# Antibody substitutions at the surface of a Brenneria DUF3861 protein

Target, a DUF3861 domain-containing protein from Brenneria: MSKRYVITVKDTEQPDNEVSFPFTSHDDLTKILSLCDGKTTLPEEHLYPFLVGMKLFGEVVTLNRKEEMFQKIHPALKEFIGDFKKSIKNSQ

Starting antibody Fv: VH: QVQLVESGGGLVKPGGSLRLSCVSSGFIVEYIFMSWVRQAPGGGLEWVANISPMTNEAYYVDSVKGRFTSSRDNTKNSLFLQLNSLRAEDTGIYYCTRSLLNKHNWGQGTLVTVSS VL: DVVLTQSPLSLPVILGQPASISCRSSQSFVSSKGNTVLNWFQQRPGQSPRRLIYKVSDLDSGVPERFSGSGSGTDFTLEISRVEAEDVGIYYCMQTEGYTKTFGQGTKVEIK

Predicted starting complex, target first:
């Protein structure tokens, strides 16, 4: 079941330097963040950026997997995400 | 290429109304913080309004609050400024603008003249 | 409300020589991160304004390095290290406070 979010990048030093856009995820992004807390070797300050980045990039690459620029990375990315999800499940 | 094109200016009498348009290309208006700035005769610049990304929340300079309304039509990638209860001091060239990091884009402007 | 006062209002310049424009703010303000948000704009004759400098001293994309900005607190300066013919026009400082913006009154730069 897909869930809709708005992703916002705000420049903390220049208030009118802001971008927002919609993102539809196949998973509950906030649930994924909660489930991964304390279950990876990543430092805490890197975990949330990694998870959000992985979901954003992974969704775009998968939706456009036939584009030439994504053909080399798509199989490797799919394997990486699969392995990561498996490692989180097994540590629960 | 980023382009901003204003239109809808003209000559109106005090108390009249105009609707300004800003048709944009090269970026998605809905995703970007947008602004209106006007230039009085003789050159002075004044910020008029902002509109936040993804919403129609808008902020106005005090002199136009309750008279001007900014909005978006995202299906046309366009920004609008509704000018009501116009006064002589509203006369000027109206620009829409986009700011993103080290880029700041302006349209060519559209002239509004309020005269009896 | 913030008032920005530019000096001089009219600046005759000589090609190849340096030029300087001052902007004074009626209030010192600092962004939520402790930085001043002050910008400089240029408007050449018959053109729309363009930004030159943001965050006091950072050059906007495509702006020549002969332009520089400096200052802190309430006092800010735009400098042109070596004036070129294309530098004629009106220059404005602008201060951002939250979502509001305030412009200086402008400085007209023209060749002597």
């Amino acid at each position: 079941m897909s869930k809709r979010y708005v992703i916002t990048v705000k420049d903390t030093e220049q208030p009118d330097n802001e971008v927002s856009f919609p993102f539809t995820s196949h998973d509950d992004l906030t649930k994924i963040l909660s489930l991964c807390d304390g279950k990876t070797t990543l430092p805490e300050e890197h975990l949330y950026p990694f998870l959000v980045g992985m979901k954003l990039f992974g969704e775009v690459v998968t939706l456009n997997r036939k584009e030439e620029m994504f053909q080399k990375i798509h199989p490797a990315l799919k394997e990486f995400i699969g392995d990561f999800k498996k490692s989180i499940k097994n540590s629960q | 290429q980023v382009q901003l094109v204003e239109s809808g200016g003209g000559l109106v009498k005090p108390g009249g109304s105009l609707r300004l348009s800003c048709v944009s290309s090269g970026f998605i208006v809905e995703y970007i913080f947008m602004s209106w700035v006007r230039q009085a005769p003789g050159g002075g610049l004044e910020w008029v309004a902002n509109i936040s990304p993804m919403t129609n929340e808008a902020y106005y300079v005090d002199s136009v609050k309750g008279r001007f309304t900014s909005s978006r039509d995202n299906t046309k990638n366009s920004l609008f400024l509704q000018l009501n209860s116009l006064r002589a001091e509203d006369t000027g060239i109206y620009y829409c603008t986009r700011s993103l990091l080290n880029k700041h884009n302006w349209g060519q402007g559209t002239l509004v003249t309020v005269s009896s | 409300d913030v008032v920005l006062t530019q000096s001089p209002l009219s600046l005759p310049v000589i090609l190849g020589q340096p030029a300087s424009i001052s902007c004074r703010s009626s209030q010192s303000f600092v962004s939520s991160k402790g930085n001043t948000v002050l910008n400089w704009f240029q408007q050449r004759p018959g053109q729309s304004p363009r930004r030159l400098i943001y965050k006091v001293s950072d050059l906007d994309s495509g702006v020549p390095e002969r332009f520089s900005g400096s200052g802190s607190g309430t006092d800010f300066t735009l400098e042109i290290s070596r004036v070129e013919a294309e530098d004629v026009g009106i220059y404005y400082c602008m201060q951002t406070e939250g979502y509001t913006k305030t412009f200086g009154q402008g400085t007209k730069v023209e060749i002597k």

The site covers an N-terminal stretch of the target, including the loop from Asp11 to Asn17 and the strand from Glu18 to Pro22. The antibody's heavy chain lies along the strand and reaches the loop, while its light chain contacts the loop. Antibody residues are marked heavy or light, and unmarked residues belong to the target. Numbering is sequential along each chain. All structures and binding outcomes are computed predictions, not measurements.

## Design 1

The substitutions are heavy Y31H and F33N, both in CDR-H1. Heavy Tyr31 makes a backbone-to-backbone hydrogen bond with Ser20 and rests against Ser20, Phe21 and Pro22, while heavy Phe33 contacts Asp16.

Predicted affinity is essentially unchanged, and the starting design is retained. Both new residues keep these contacts, suggesting that histidine's flat ring can stand in for tyrosine's.

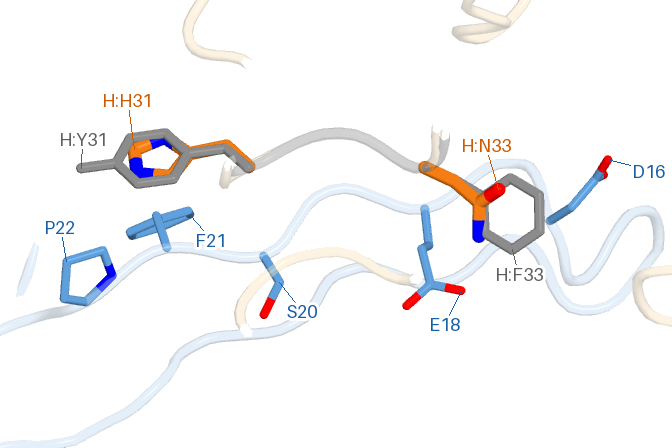
Heavy Y31H and F33N near target Asp16, Glu18 and Ser20 to Pro22, with old side chains gray, new ones orange and target residues blue. Only one of the repeated predictions is pictured each time, with dashes for its possible hydrogen bonds; the text counts only contacts that most of the models share.

## Design 2

Heavy Y31N, I32L and P53Y are combined. Heavy Tyr31 lies along the strand, heavy Ile32 grazes Glu18 and Val19, and heavy Pro53 in CDR-H2 sits against Glu18 and Ser20.

Predicted affinity falls sharply. No reliable pose emerges, so the cause is uncertain, although two close contacts with the strand are altered at once.

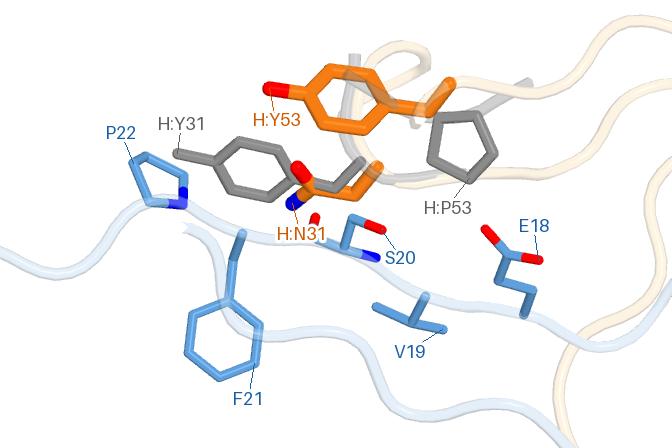
Heavy Y31N and P53Y beside target Glu18 to Pro22.

## Design 3

Heavy Y31K accompanies light K33I and N35H in CDR-L1. Heavy Tyr31 covers Ser20 to Pro22, light Lys33 contacts Thr12, and light Asn35 brushes Glu13.

This design is far inferior by the score and cannot be placed confidently on the target. A flexible, charged lysine may be a poor replacement for the ring, but the light substitutions could also contribute.

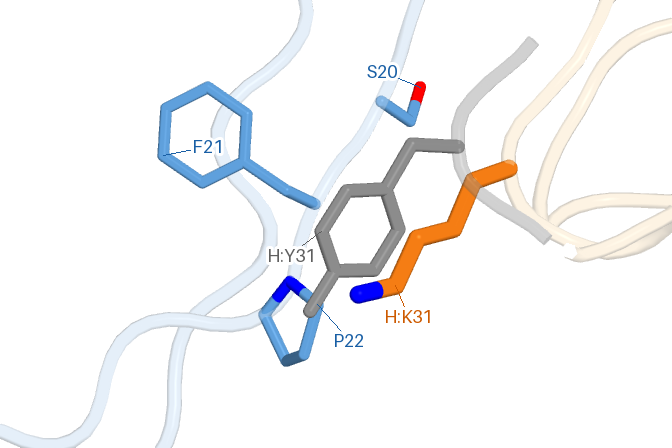
Heavy Y31K with target Ser20, Phe21 and Pro22.

## Design 4

Here the substitutions are heavy P53V, S99T and L101F. Heavy Pro53 meets Glu18 and Ser20. In CDR-H3, heavy Ser99 lightly touches Gln14 and Asp16, and the backbone of heavy Leu101 hydrogen-bonds to Asn17.

The combination is predicted to impair binding. Its pose is too uncertain to reveal whether added bulk, loss of proline's rigidity or something else is responsible.

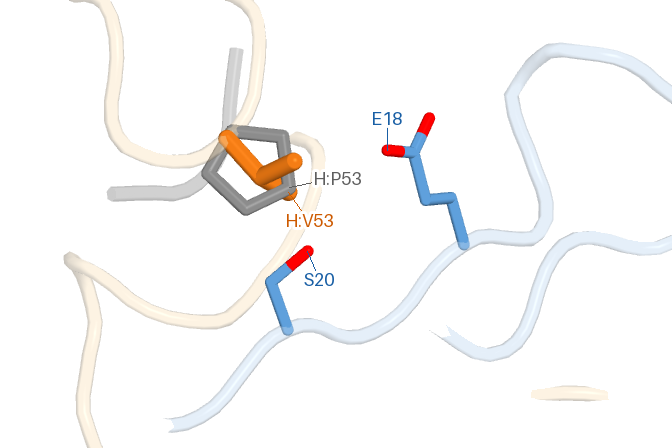
Heavy P53V next to target Glu18 and Ser20.

## Design 5

Heavy F33W and L101R join light V37Q. The original residues respectively contact Asp16, bond to Asn17 through the backbone, and graze Glu13.

Predicted affinity holds steady, so the starting design stays. Heavy Trp33 adds a hydrogen bond to Glu18, and heavy Arg101 keeps the backbone bond. Light Gln37 bonds to the Glu13 backbone and contacts Gln14 and Pro15, while light Lys101 loses its packing against Asp16. The new hydrogen bonds may only repay the cost of displacing water.

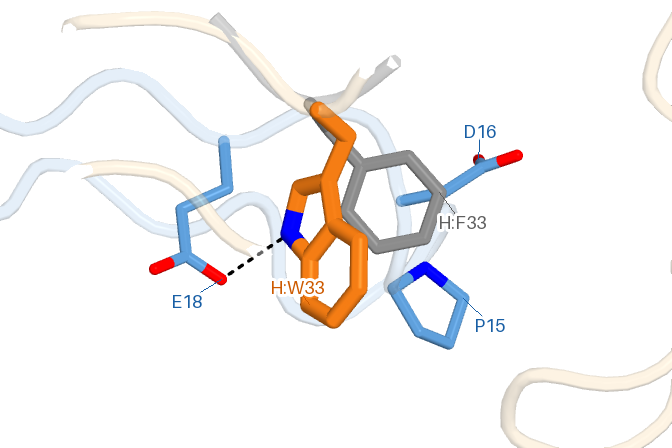
Heavy F33W near target Pro15, Asp16 and Glu18.

## Design 6

Light K33A and N35H replace a lysine lying against Thr12 and an asparagine at the edge of Glu13.

The design is comparable by the score and is not adopted. Light Ala33 contacts Thr12 and Glu13, and light His35 hydrogen-bonds to Glu13. The long lysine side chain appears dispensable here.

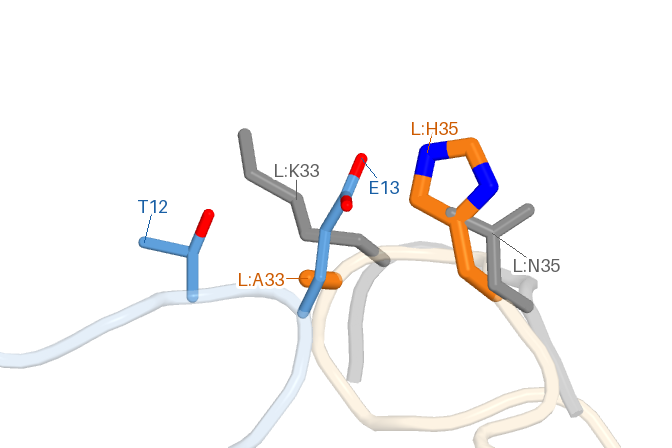
Light K33A and N35H with target Thr12 and Glu13.

## Design 7

Heavy P53D and L100N are paired with light K101R. Heavy Pro53 contacts Glu18 and Ser20, heavy Leu100 skims Asn17 and Val19, and light Lys101 in CDR-L3 forms a salt bridge with Asp16.

Predicted affinity decreases steeply, and no dependable pose is found. Repulsion between heavy Asp53 and Glu18 is one possible contributor, though uncharged replacements for this proline have also appeared in inferior designs.

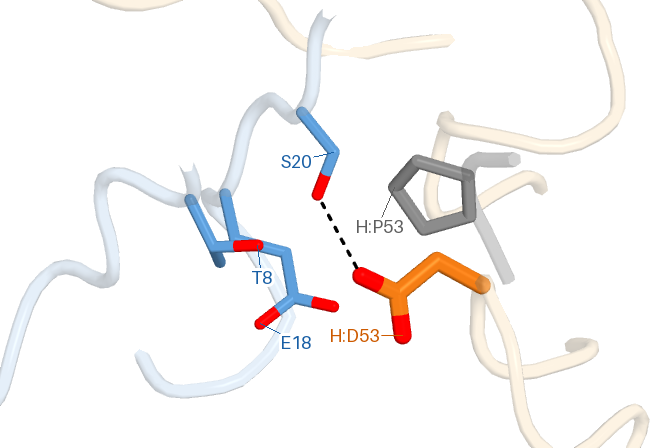
Heavy P53D near target Thr8, Glu18 and Ser20.

## Design 8

Heavy S52K comes with light K33S and T96Q. Heavy Ser52 and light Thr96 have no stable target contact, and light Lys33 touches Thr12.

Predicted affinity rises, making this the best design so far, and all three substitutions carry forward. Heavy Lys52 forms a salt bridge with Glu18, although it also approaches the like-charged Lys10. Light Ser33 grazes Thr12 and Glu13, and light Gln96 grazes Pro15 and Asp16. The salt bridge is a plausible source of the gain, but its effect is not isolated.

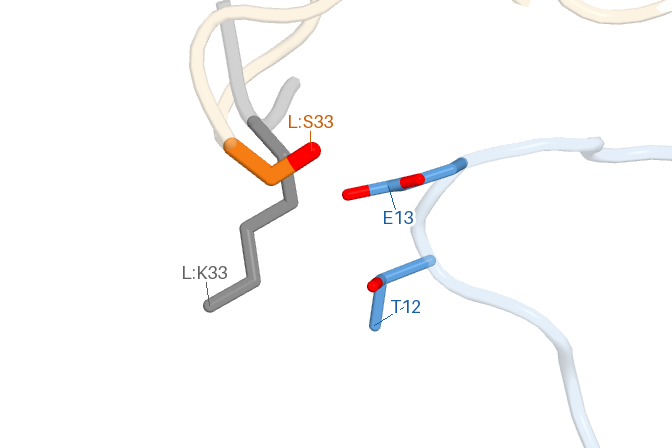
Light K33S beside target Thr12 and Glu13.

## Design 9

Heavy F33W and P53E are made with light S31A. In the best design so far, heavy Phe33 contacts Asp16 and pairs its backbone with that of Glu18. Heavy Pro53 rests on Glu18 and Ser20, and light Ser31 has no steady contact.

The result is inferior by the score. Heavy Glu53 hydrogen-bonds to Ser20 but brings negative charge close to Glu18. Heavy Trp33 still bonds to Glu18, though the backbone pairing disappears. Tryptophan was tolerated in design 5, which makes the proline replacement the likelier cause.

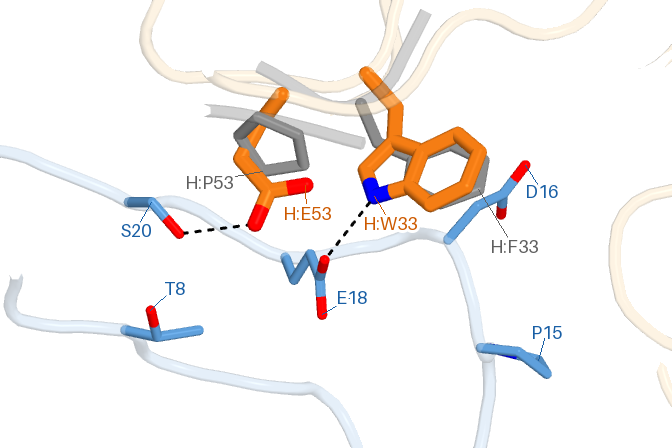
Heavy P53E and F33W with target Thr8, Pro15, Asp16, Glu18 and Ser20.

## Design 10

The substitutions are heavy Y31F, F33Y and L101V. The existing residues make backbone hydrogen bonds to Ser20, Glu18 and Asn17, respectively.

Predicted affinity decreases. Heavy Phe31 and Val101 preserve their predecessors' contacts, whereas heavy Tyr33 keeps Asp16 but loses the backbone bond to Glu18. Weaker pairing with the strand may explain the decline.

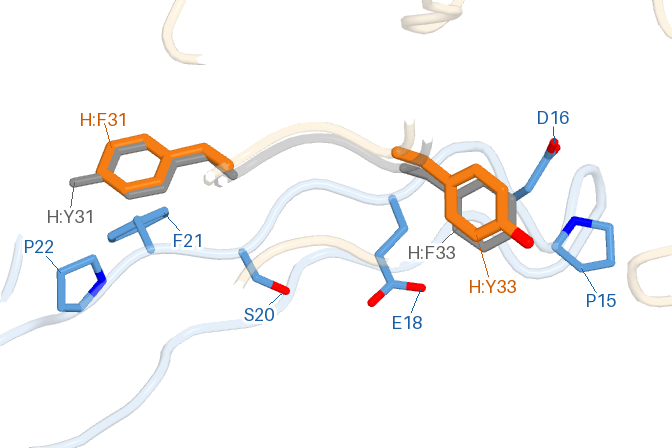
Heavy Y31F and F33Y near target Pro15, Asp16, Glu18 and Ser20 to Pro22.

## Design 11

Heavy L101G is combined with light L38V. Heavy Leu101 holds Asn17 through its backbone, and light Leu38 makes no lasting target contact.

The pair is predicted to improve binding greatly and carries forward in the new best design so far. Heavy Gly101 retains the backbone bond, and light Val38 remains out of contact. The gains appear elsewhere: light Asn39 hydrogen-bonds to Gln14, light Tyr99 hydrogen-bonds to Lys10, and light Lys55 gives up packing on Gln14 while gaining a salt bridge with Asp11. Glycine's flexibility or the smaller valine may let the light chain settle against the loop, but their effects cannot be separated.

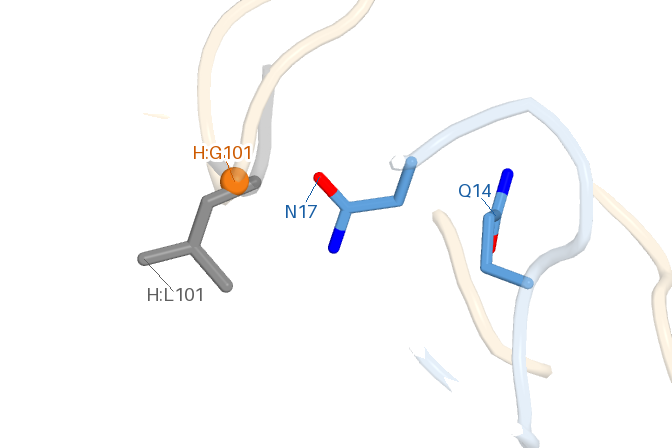
Heavy L101G with target Gln14 and Asn17.

## Design 12

Light S31K, Y54F and G98S come next. Light Ser31 now contacts Glu13, light Tyr54 in the framework lies against Gln14, and light Gly98 grazes Pro15.

Predicted affinity barely moves, and design 11 is kept. Light Lys31 finds no steady partner, light Phe54 only brushes Gln14, and light Ser98 still grazes Pro15. The weakened contacts may be minor, or offset by light Gln96 settling against Pro15.

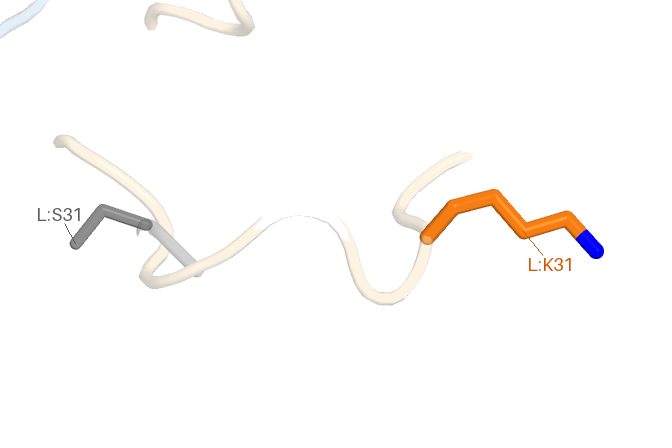
Light S31K, with the old binder overlaid on the new pose and no target residue near enough to draw.

## Design 13

Heavy Y31R and light G98A replace the ring covering Ser20 to Pro22 and the glycine bordering Pro15.

These substitutions are predicted to impair binding. Heavy Arg31 keeps the backbone bond and contacts with Ser20 and Phe21, but misses Pro22. Light Ala98 grazes Pro15, which gains light Gln96 as a partner and loses light Tyr99. Since serine was tolerated at light 98, losing the ring against Pro22 is the likelier explanation.

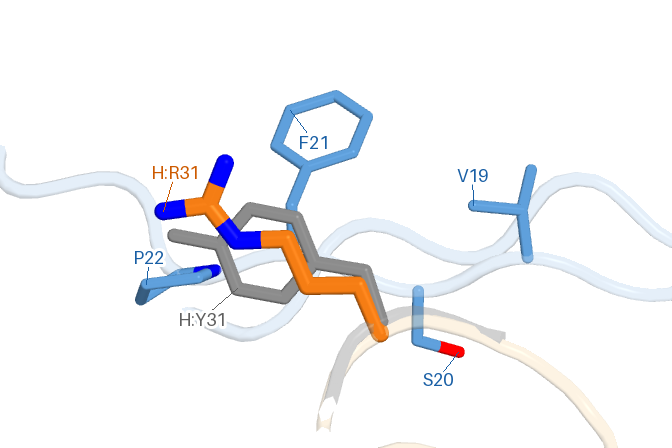
Heavy Y31R along target Val19 to Pro22.

## Design 14

The substitutions are light S31W, G98E and Y99F. Light Ser31 contacts Glu13, light Gly98 skims Pro15, and light Tyr99 bonds to Lys10 while resting on Pro15.

Predicted affinity stays level, leaving design 11 in place. Light Trp31 spreads over Lys10, Thr12, Glu13 and Pro15 and hydrogen-bonds to the backbone of Asp11 and Thr12. Light Glu98 only grazes Lys10 and Pro15, and light Phe99, lacking the hydroxyl, loses steady contact. The gains and losses may cancel.

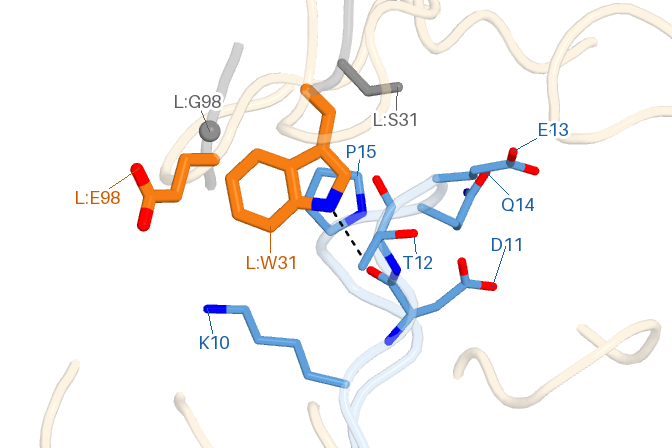
Light S31W and G98E beside target Lys10 to Pro15.

## Design 15

Heavy P53H accompanies light N35H and V37K. Heavy Pro53 contacts Glu18 and Ser20, light Asn35 now hydrogen-bonds to Glu13, and light Val37 rests against Gln14.

Predicted affinity falls. Heavy His53 bonds to Glu18, but heavy Lys52 loses its salt bridge there, and heavy Met54 loses contact with Val6 and Phe21. Light His35 has no steady partner, and light Lys37 merely brushes Glu13. Replacing the proline may disturb its neighbors, with the light-chain losses adding to the cost.

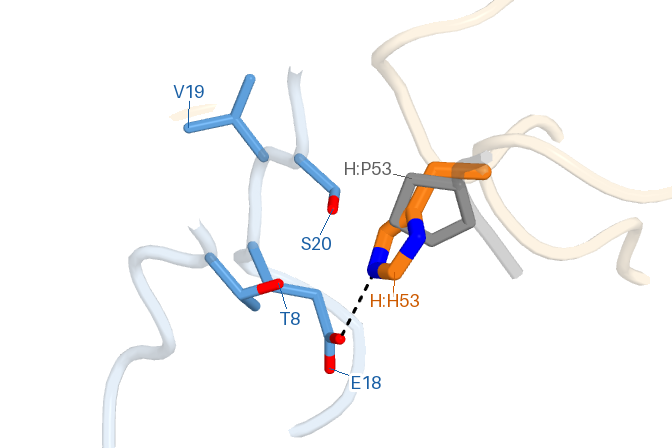
Heavy P53H near target Thr8 and Glu18 to Ser20.

## The best design and what the target favors

Design 11 is the best overall, carrying heavy S52K and L101G with light K33S, L38V and T96Q. Its predicted affinity is far above that of the starting design, and its interface is modeled with moderate confidence.

Final sequences: VH: QVQLVESGGGLVKPGGSLRLSCVSSGFIVEYIFMSWVRQAPGGGLEWVANIKPMTNEAYYVDSVKGRFTSSRDNTKNSLFLQLNSLRAEDTGIYYCTRSLGNKHNWGQGTLVTVSS VL: DVVLTQSPLSLPVILGQPASISCRSSQSFVSSSGNTVVNWFQQRPGQSPRRLIYKVSDLDSGVPERFSGSGSGTDFTLEISRVEAEDVGIYYCMQQEGYTKTFGQGTKVEIK

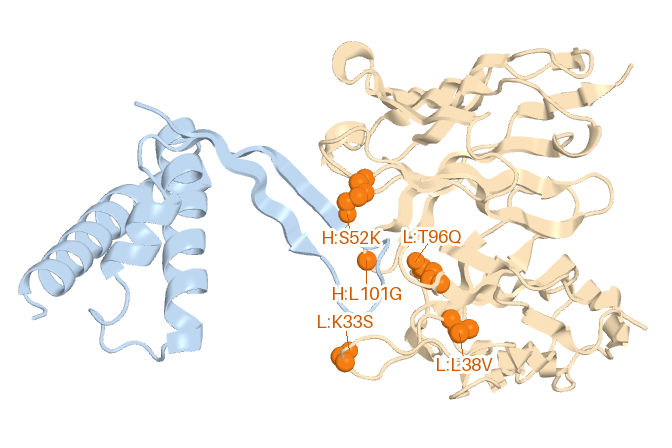
The final complex, with the target pale blue, the antibody pale orange and side chains that differ from the start shown as orange spheres.

Along the target's strand, the predictions favor backbone hydrogen bonds from heavy 31 to Ser20 and from heavy 33 to Glu18. A ring at heavy 31 suits Phe21 and Pro22, with heavy Met54 covering these residues and Val6. Heavy Lys52 complements Glu18, and proline is preferred at heavy 53.

At the loop, they favor glycine at heavy 101, bonding to Asn17 through its backbone, together with valine at light 38. Light Lys55 and Lys101 pair with Asp11 and Asp16. Neutral polar side chains supply the other hydrogen bonds: light Ser33 and Asn35 to Glu13, light Asn39 and Gln96 to Gln14, and light Tyr99 to Lys10.

The predictions argue against replacing heavy Pro53, placing asparagine, lysine or arginine at heavy 31, or adding side-chain hydrogen bonds at the expense of existing contacts. Because every design combines substitutions, these preferences for individual positions remain inferences.